# Variants of a minibinder against a bacterial virulence protein

Target, a bacterial virulence protein: MSLFIDHVVITVTDINKSIHFYSNILGMELQEFLSTTDNEKRKSLKFGTQKINLHEASKPFKPHAHNPLPGTMDICFLSEINVNDWIKIFDKFDIKIEDGPVIKTGANGTIKSIYVRDPDKNLIEISNQNY

Starting minibinder: SINERGLSPAERHEARQAYYRRLANQVLVILIDLEEEGRGGLRGEALFRAVKVRFAKKEPEVSDARLRAVIRNVNARIAAHNQ

The predicted pose of the binder on its target:
């Protein structure tokens, strides 16, 4: 395997709400630094061997996607944590389960999924493999 | 427990972060379950003992000191949400 996803970018309207969702609720590690090129804060969310870079919709860092707009992401995360426990966590943090648990086809076989929305209405799927 | 032999400094950091995230999520679920049982008002040592009973079944090798630190971190996450 010669390619692995290192990171993706999401464009957000309120970076603090996004940090709360991905770090406080989903448990990703917030990484912060000040860019020496443009003196702007850069923020990312580390999970496993990947990260999500956050770009503010009001001023997306260049280079960026052709349409760097909030709400354009649809992504599935595999988790070791049972989706039933995720349901409890999401309920505690006032996150509505939009769909699931349901059975879907993942990249490496059948997965059991639930769906939520992040602060910009990006579609977030949390899944167990080998349920 | 984490086997860190042969890992780079960056790999050791990620392994420890993943481990702590797993412990934190287990504690979070236990706190939610206690609240649903009408025991959400437990504080201090009473809270620690109630959490430990359930947590030790899943993580018997984790020290009391580490469990106390994880409970503090999870309580802070909950408090930040309620702000």
């Amino acid at each position: 395997m010669s390619l692995f996803i290192d990171h993706v970018v999401i464009t957000v309207t309120d970076i603090n709400k996004s940090i709360h969702f991905y770090s406080n609720i989903l448990g990703m590690e917030l990484q912060e630094f000040l860019s020496t090129t443009d003196n702007e804060k850069r923020k990312s969310l580390k999970f496993g061997t990947q990260k999500i870079n956050l770009h503010e919709a009001s001023k997306p860092f260049k280079p960026h996607a052709h349409n760097p707009l909030p709400g354009t992401m649809d992504i599935c995360f595999l988790s070791e944590i049972n989706v039933n426990d995720w349901i409890k966590i999401f309920d505690k943090f006032d996150i509505k389960i939009e769909d699931g648990p349901v059975i879907k086809t993942g990249a490496n076989g059948t997965i059991k999924s639930i769906y939520v929305r992040d602060p910009d209405k990006n579609l977030i799927e949390i899944s167990n493999q080998n349920y | 427990s984490i086997n860190e032999r042969g890992l780079s400094p960056a790999e050791r950091h990620e392994a420890r972060q993943a481990y702590y995230r797993r412990l934190a999520n287990q504690v979070l679920v236990i706190l939610i379950d206690l609240e649903e049982e009408g025991r959400g008002g437990l504080r201090g040592e009473a809270l620690f003992r109630a959490v430990k009973v359930r947590f030790a079944k899943k993580e018997p090798e984790v020290s009391d000191a580490r469990l106390r630190a994880v409970i503090r971190n999870v309580n802070a996450r909950i408090a930040a949400h309620n702000q």

All structures and binding outcomes here are computed predictions, and experiments might show something different.

## Helix 3 and the middle of helix 1

Step 1 swaps N to Q at position 75, and the binder should bind about as avidly as its parent, the best design so far. Neither amide keeps a steady contact with the target from this spot on helix 3, which probably explains the indifference. N75 stays.

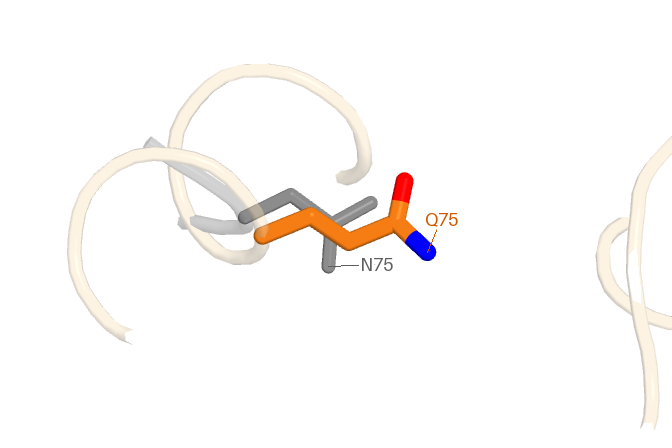
N to Q at position 75, with the old side chain gray and the new one orange; target residues, blue in close-ups, are too distant to appear here. Throughout, dashed lines are the polar contacts of just the one model drawn; a bond that most other predictions lack is treated as absent in the text.

Step 2 pairs L to E at position 28 with I to A at position 78, and the predicted effect on binding is strongly unfavorable. In the parent, L28 rests against target I89 and F93, and I78 against target K92. The variant cannot be placed reliably. A carboxylate among hydrophobic groups and the packing lost with alanine are both plausible costs, but their shares are unknown. Neither swap is kept.

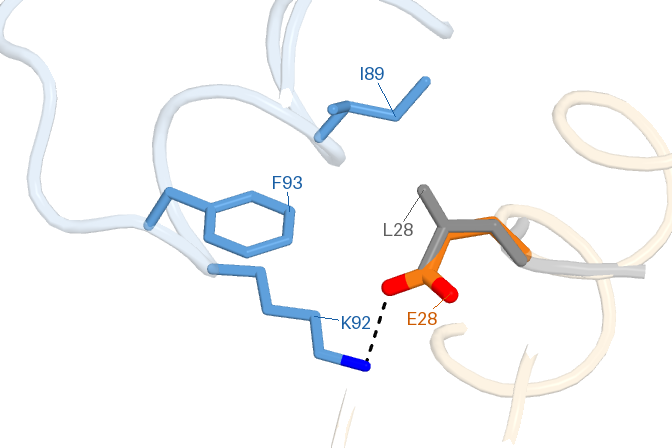
L to E at position 28, with target I89, K92 and F93.

Step 3, R to L at position 22, is predicted to be strongly favorable for binding. R22 has no lasting partner on the target, whereas L22 lies against the target's loop residues E80 and I81. Leucine likely extends the hydrophobic face of helix 1. Nearby, binder R21 gains a salt bridge to target E29 and contact with K46, while binder H13 and E14 lose hydrogen bonds. This variant becomes the parent.

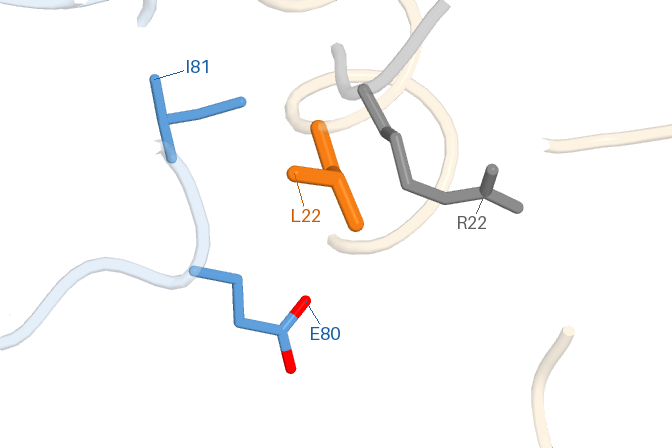
R to L at position 22, with target E80 and I81.

With R to F at position 21 and I to Q at position 32, the step 4 binder is expected to bind much less tightly. F21 gives up arginine's salt bridge to target E29 and hydrogen bond to the G48 backbone, settling against L26, G27, I81 and W86. Q32 still touches target K88 but trades packing with I89 and K92 for a hydrogen bond to D91. The binder shifts, and its L22 loses contact. Either swap could be responsible, and both are dropped.

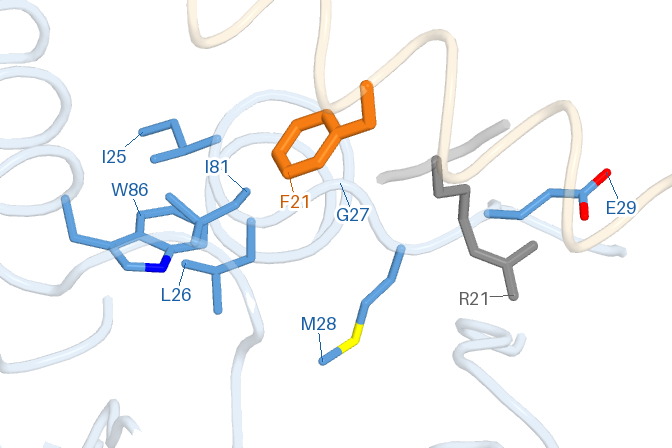
R to F at position 21, with target residues including L26, G27, E29, I81 and W86.

## Contacts with the target's helices

In step 5, the binder bearing R to K at position 77 is modelled to engage the target far less tightly than the parent. R77 lies against target N24 and hydrogen-bonds to the backbone of N24 and I25. K77 only grazes target S23, N24 and F93, and binder R21 loses its salt bridge. Since the charge is preserved, the reach and multiple hydrogen-bond donors of arginine appear to be what matters. R77 stays.

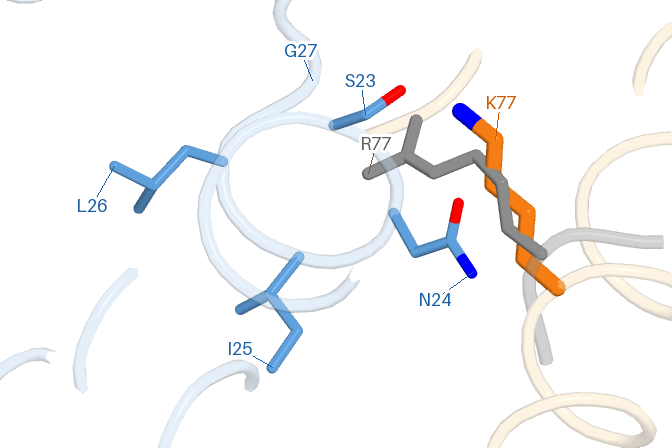
R to K at position 77, with target S23 through G27.

After step 6, E to R at position 35, the predicted affinity is much lower. E35 forms a salt bridge with target K92, while R35 puts a positive charge beside that lysine. Turning attraction into repulsion is the likely cause, although binder R77 also loses its bond to target I25. The parent keeps E35.

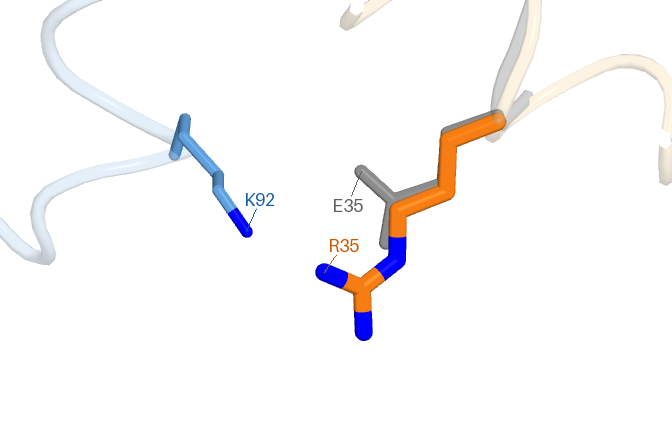
E to R at position 35, with target K92.

Step 7 combines I to M at position 32 with R to E at position 77, and this binder should bind far less avidly than the parent. No dependable bound arrangement emerges. Methionine may alter the fit against target K88, I89 and K92, and glutamate cannot donate arginine's hydrogen bonds to the target backbone. The step does not separate these effects, and neither swap is retained.

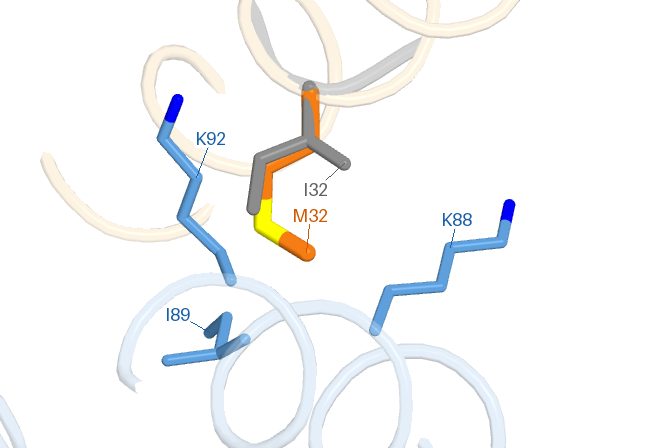
I to M at position 32, with the variant laid onto the parent's pose beside target K88, I89 and K92.

Step 8 evaluates V to T at position 29, and the computed call is strongly unfavorable. V29 nestles against target D85 and I89, and the variant has no trustworthy placement. Threonine has nearly the shape of valine, with a hydroxyl replacing a methyl, so the site seems to need a nonpolar surface. V29 stays.

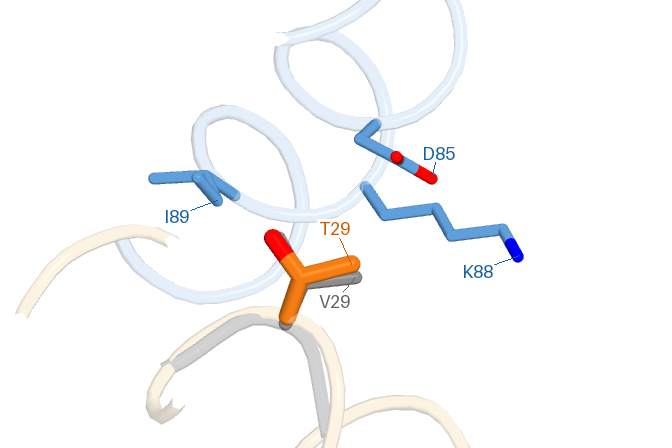
V to T at position 29, with target D85, K88 and I89.

## Helix 1 along the target's strands and loops

Step 9, E to W at position 14 with A to Y at position 80, is predicted to be unfavorable for binding. W14 leans on target K46 where E14 forms a salt bridge. Y80 packs against target H20, which A80 only brushes, and binder R77 loses its bond to target I25. The aromatic packing apparently does not repay the lost polar contacts, though neither swap is tested alone. Both are set aside.

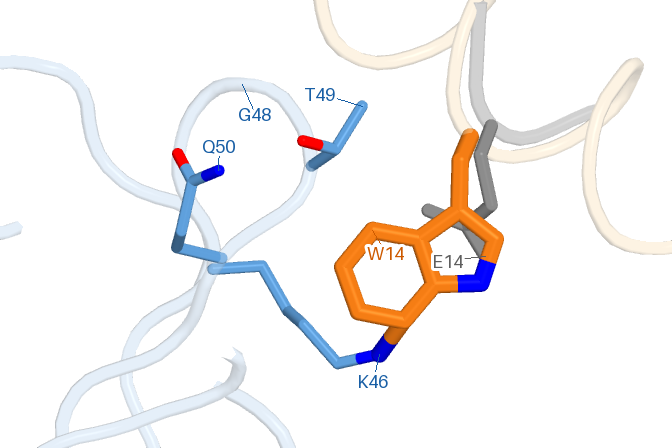
E to W at position 14, with target K46, G48, T49 and Q50.

With R to H at position 21, in step 10, the binder is expected to bind less tightly. R21 lies along target M28, E29 and K46, pairs with the E29 charge and hydrogen-bonds to the G48 backbone. H21 retains only packing against target E29. The shorter, stiffer side chain seems unable to make the polar contacts, and the parent is unchanged.

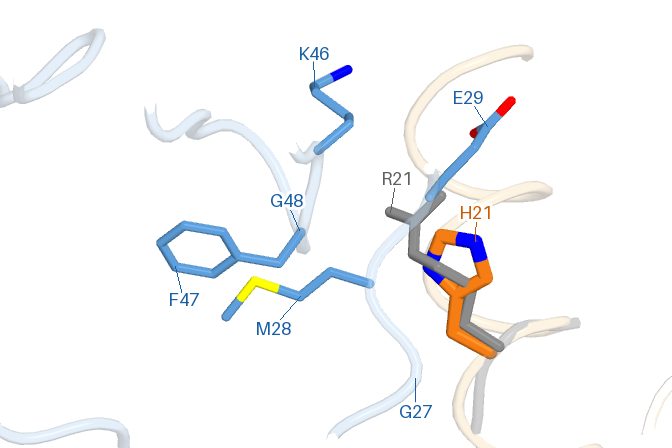
R to H at position 21, with target G27 through E29 and K46 through G48.

The step 11 binder, bearing L to I at position 22 and E to Q at position 35, is modelled to engage the target much less tightly. I22 loses leucine's hold on target E80 and I81, perhaps because it branches closer to the backbone. Q35 offers target K92 a hydrogen bond in place of a salt bridge, and binder R77 again lets go of target I25. Each swap removes an interaction, so the loss cannot be assigned to one. Neither is carried forward.

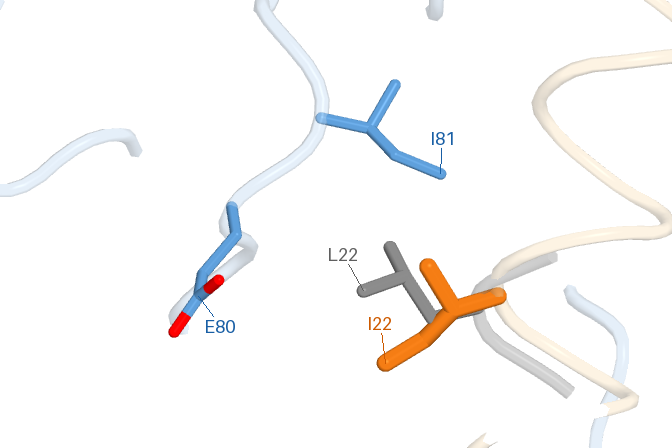
L to I at position 22, with target E80 and I81.

After step 12, R to Q at position 21, the predicted affinity is higher. Q21 replaces arginine's contacts with a hydrogen bond to the backbone of target K46, and binder H81 gains one to target D94. The salt bridge to target E29 thus looks dispensable. Arginine and glutamine both bond to the backbone in this region and histidine does not, which suggests that a flexible donor suits the site. The contacts do not fully explain glutamine's lead over arginine. Q21 enters the parent.

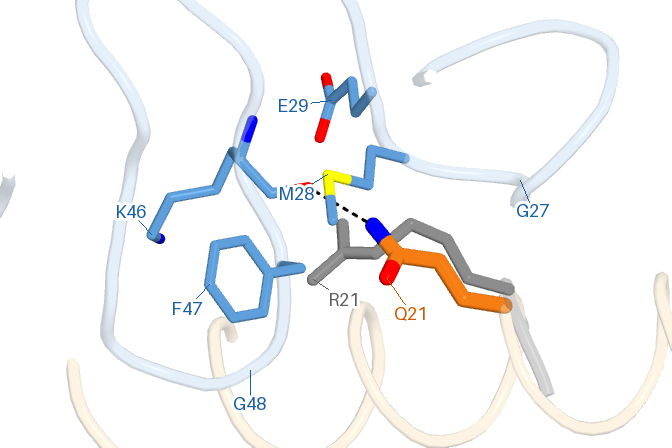
R to Q at position 21, with target G27 through E29 and K46 through G48.

Step 13 swaps E to T at position 14 and L to Q at position 31, and the binder should bind more avidly than the parent. T14 exchanges the salt bridge with target K46 for a hydrogen bond and adds packing against T49. Position 31 makes no steady target contact with either residue, and binder H81 loses touch with target H20. T14 offers the more visible explanation, but an indirect benefit from Q31 cannot be excluded. Both swaps are carried forward.

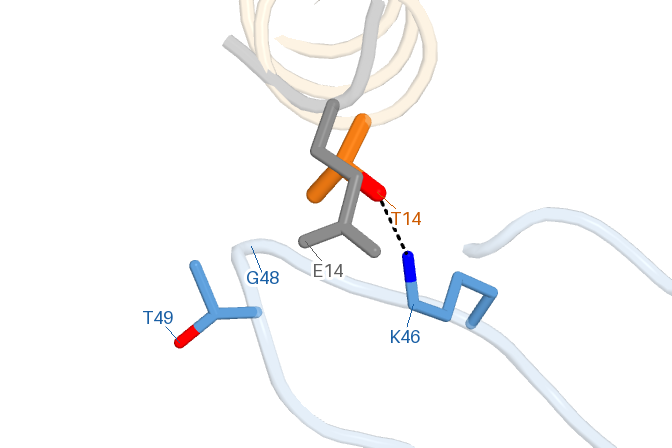
E to T at position 14, with target K46, G48 and T49.

## Helix 3 beside target N24

Step 14 evaluates R to E at position 77, and the prediction is strongly unfavorable. E77 merely skims target N24 and F93, without arginine's hydrogen bonds to the N24 and I25 backbone. A carboxylate is probably a poor partner for backbone carbonyl oxygens. Helix 1 is affected too, as binder Q17 and Q21 lose their hydrogen bonds. The swap is dropped.

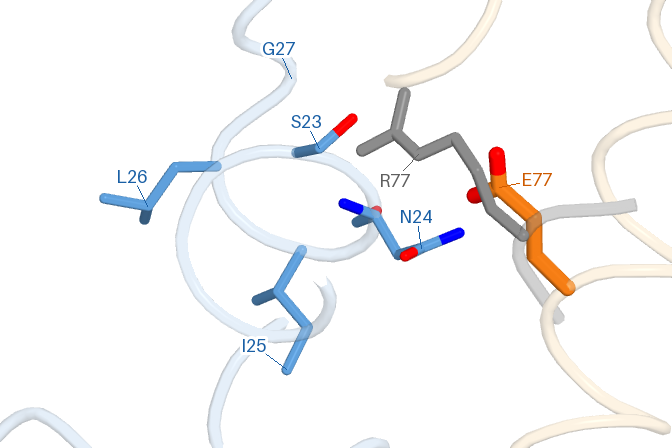
R to E at position 77, with target S23 through G27.

Step 15, I to K at position 32 with R to K at position 77, has a strongly unfavorable computed effect. K32 forms a salt bridge with target D91 and still touches K88 and K92, but leaves I89. K77 rests on target N24 and F93 without the backbone hydrogen bonds, and the binder shifts position. The new charge pair apparently fails to offset the combined losses, and the parent stands.

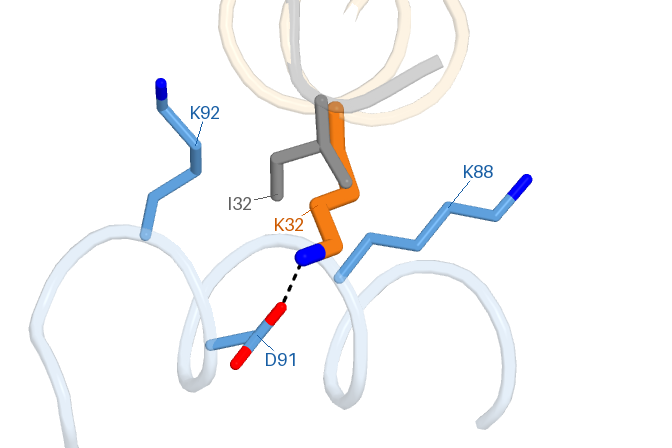
I to K at position 32, with the parent laid onto the new pose beside target K88, D91 and K92.

With R to K at position 77 alone, in step 16, the binder is expected to bind far less tightly. Lysine makes only glancing contact with target S23, N24 and F93 in place of arginine's backbone bonds, and binder Q17 and Q21 lose their hydrogen bonds. This swap suffices for a large predicted loss, so step 15 says little about K32 itself. R77 stays.

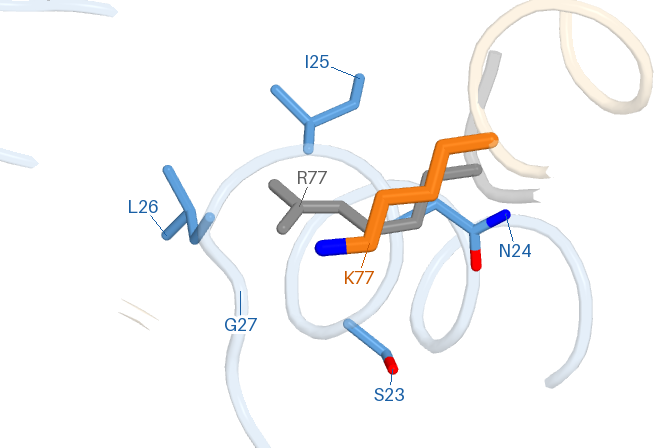
R to K at position 77, with target S23, N24, I25, L26 and G27.

In step 17, the binder bearing N to W at position 25 and R to T at position 77 is modelled to engage the target much less tightly. W25 keeps contact with target I81 and adds W86, but lacks asparagine's hydrogen bond to the L26 backbone. T77 touches target N24 and F93 without bonding to the backbone. The result fits the other replacements of R77, leaving tryptophan's own effect unresolved. Neither swap is kept.

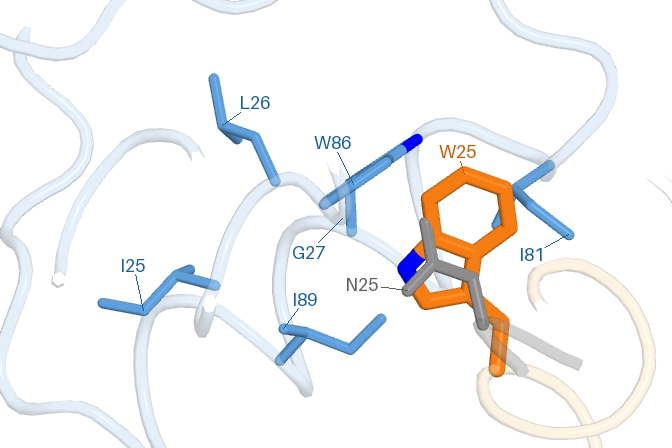
N to W at position 25, with target residues including L26, I81, W86 and I89.

## The whole interface

The best design comes from step 13 and carries T14, Q21, L22 and Q31. It is predicted to bind far better than the start, with a confidently modelled interface.

Final sequence: SINERGLSPAERHTARQAYYQLLANQVLVIQIDLEEEGRGGLRGEALFRAVKVRFAKKEPEVSDARLRAVIRNVNARIAAHNQ

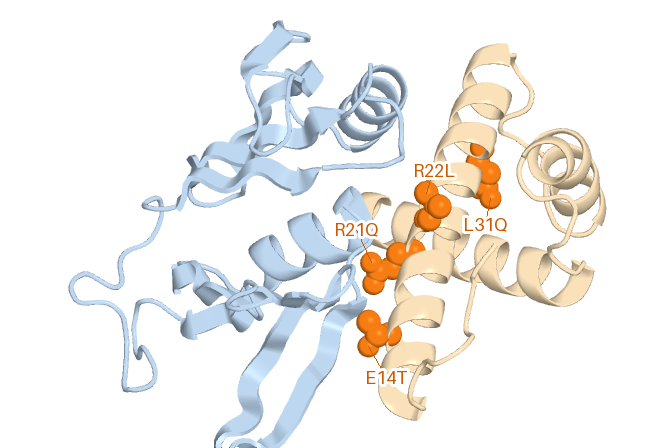
The final complex, with the target pale blue, the binder pale orange and side chains that differ from the start as orange spheres.

The predictions favor a nonpolar stripe along binder helix 1. Leucine at position 22 covers target E80 and I81, while binder L28, V29 and I32 gather around target I89. Single swaps support L22 and V29, whereas the case for L28 and I32 rests on contacts and paired swaps. Beside this stripe, acidic binder residues D33 and E35 meet target K88 and K92, respectively.

Neutral hydrogen-bonding side chains are favored earlier in that helix, where binder T14 and Q21 engage target K46, Q17 engages target E29, and N25 reaches the backbone of target L26. On helix 3, the predictions favor arginine at position 77, bonded to the backbone of target N24 and I25, with binder H81 against target F93 and D94.

They argue against a positive charge at position 35, a polar group at position 29, histidine at position 21 and every tested replacement of R77, even lysine.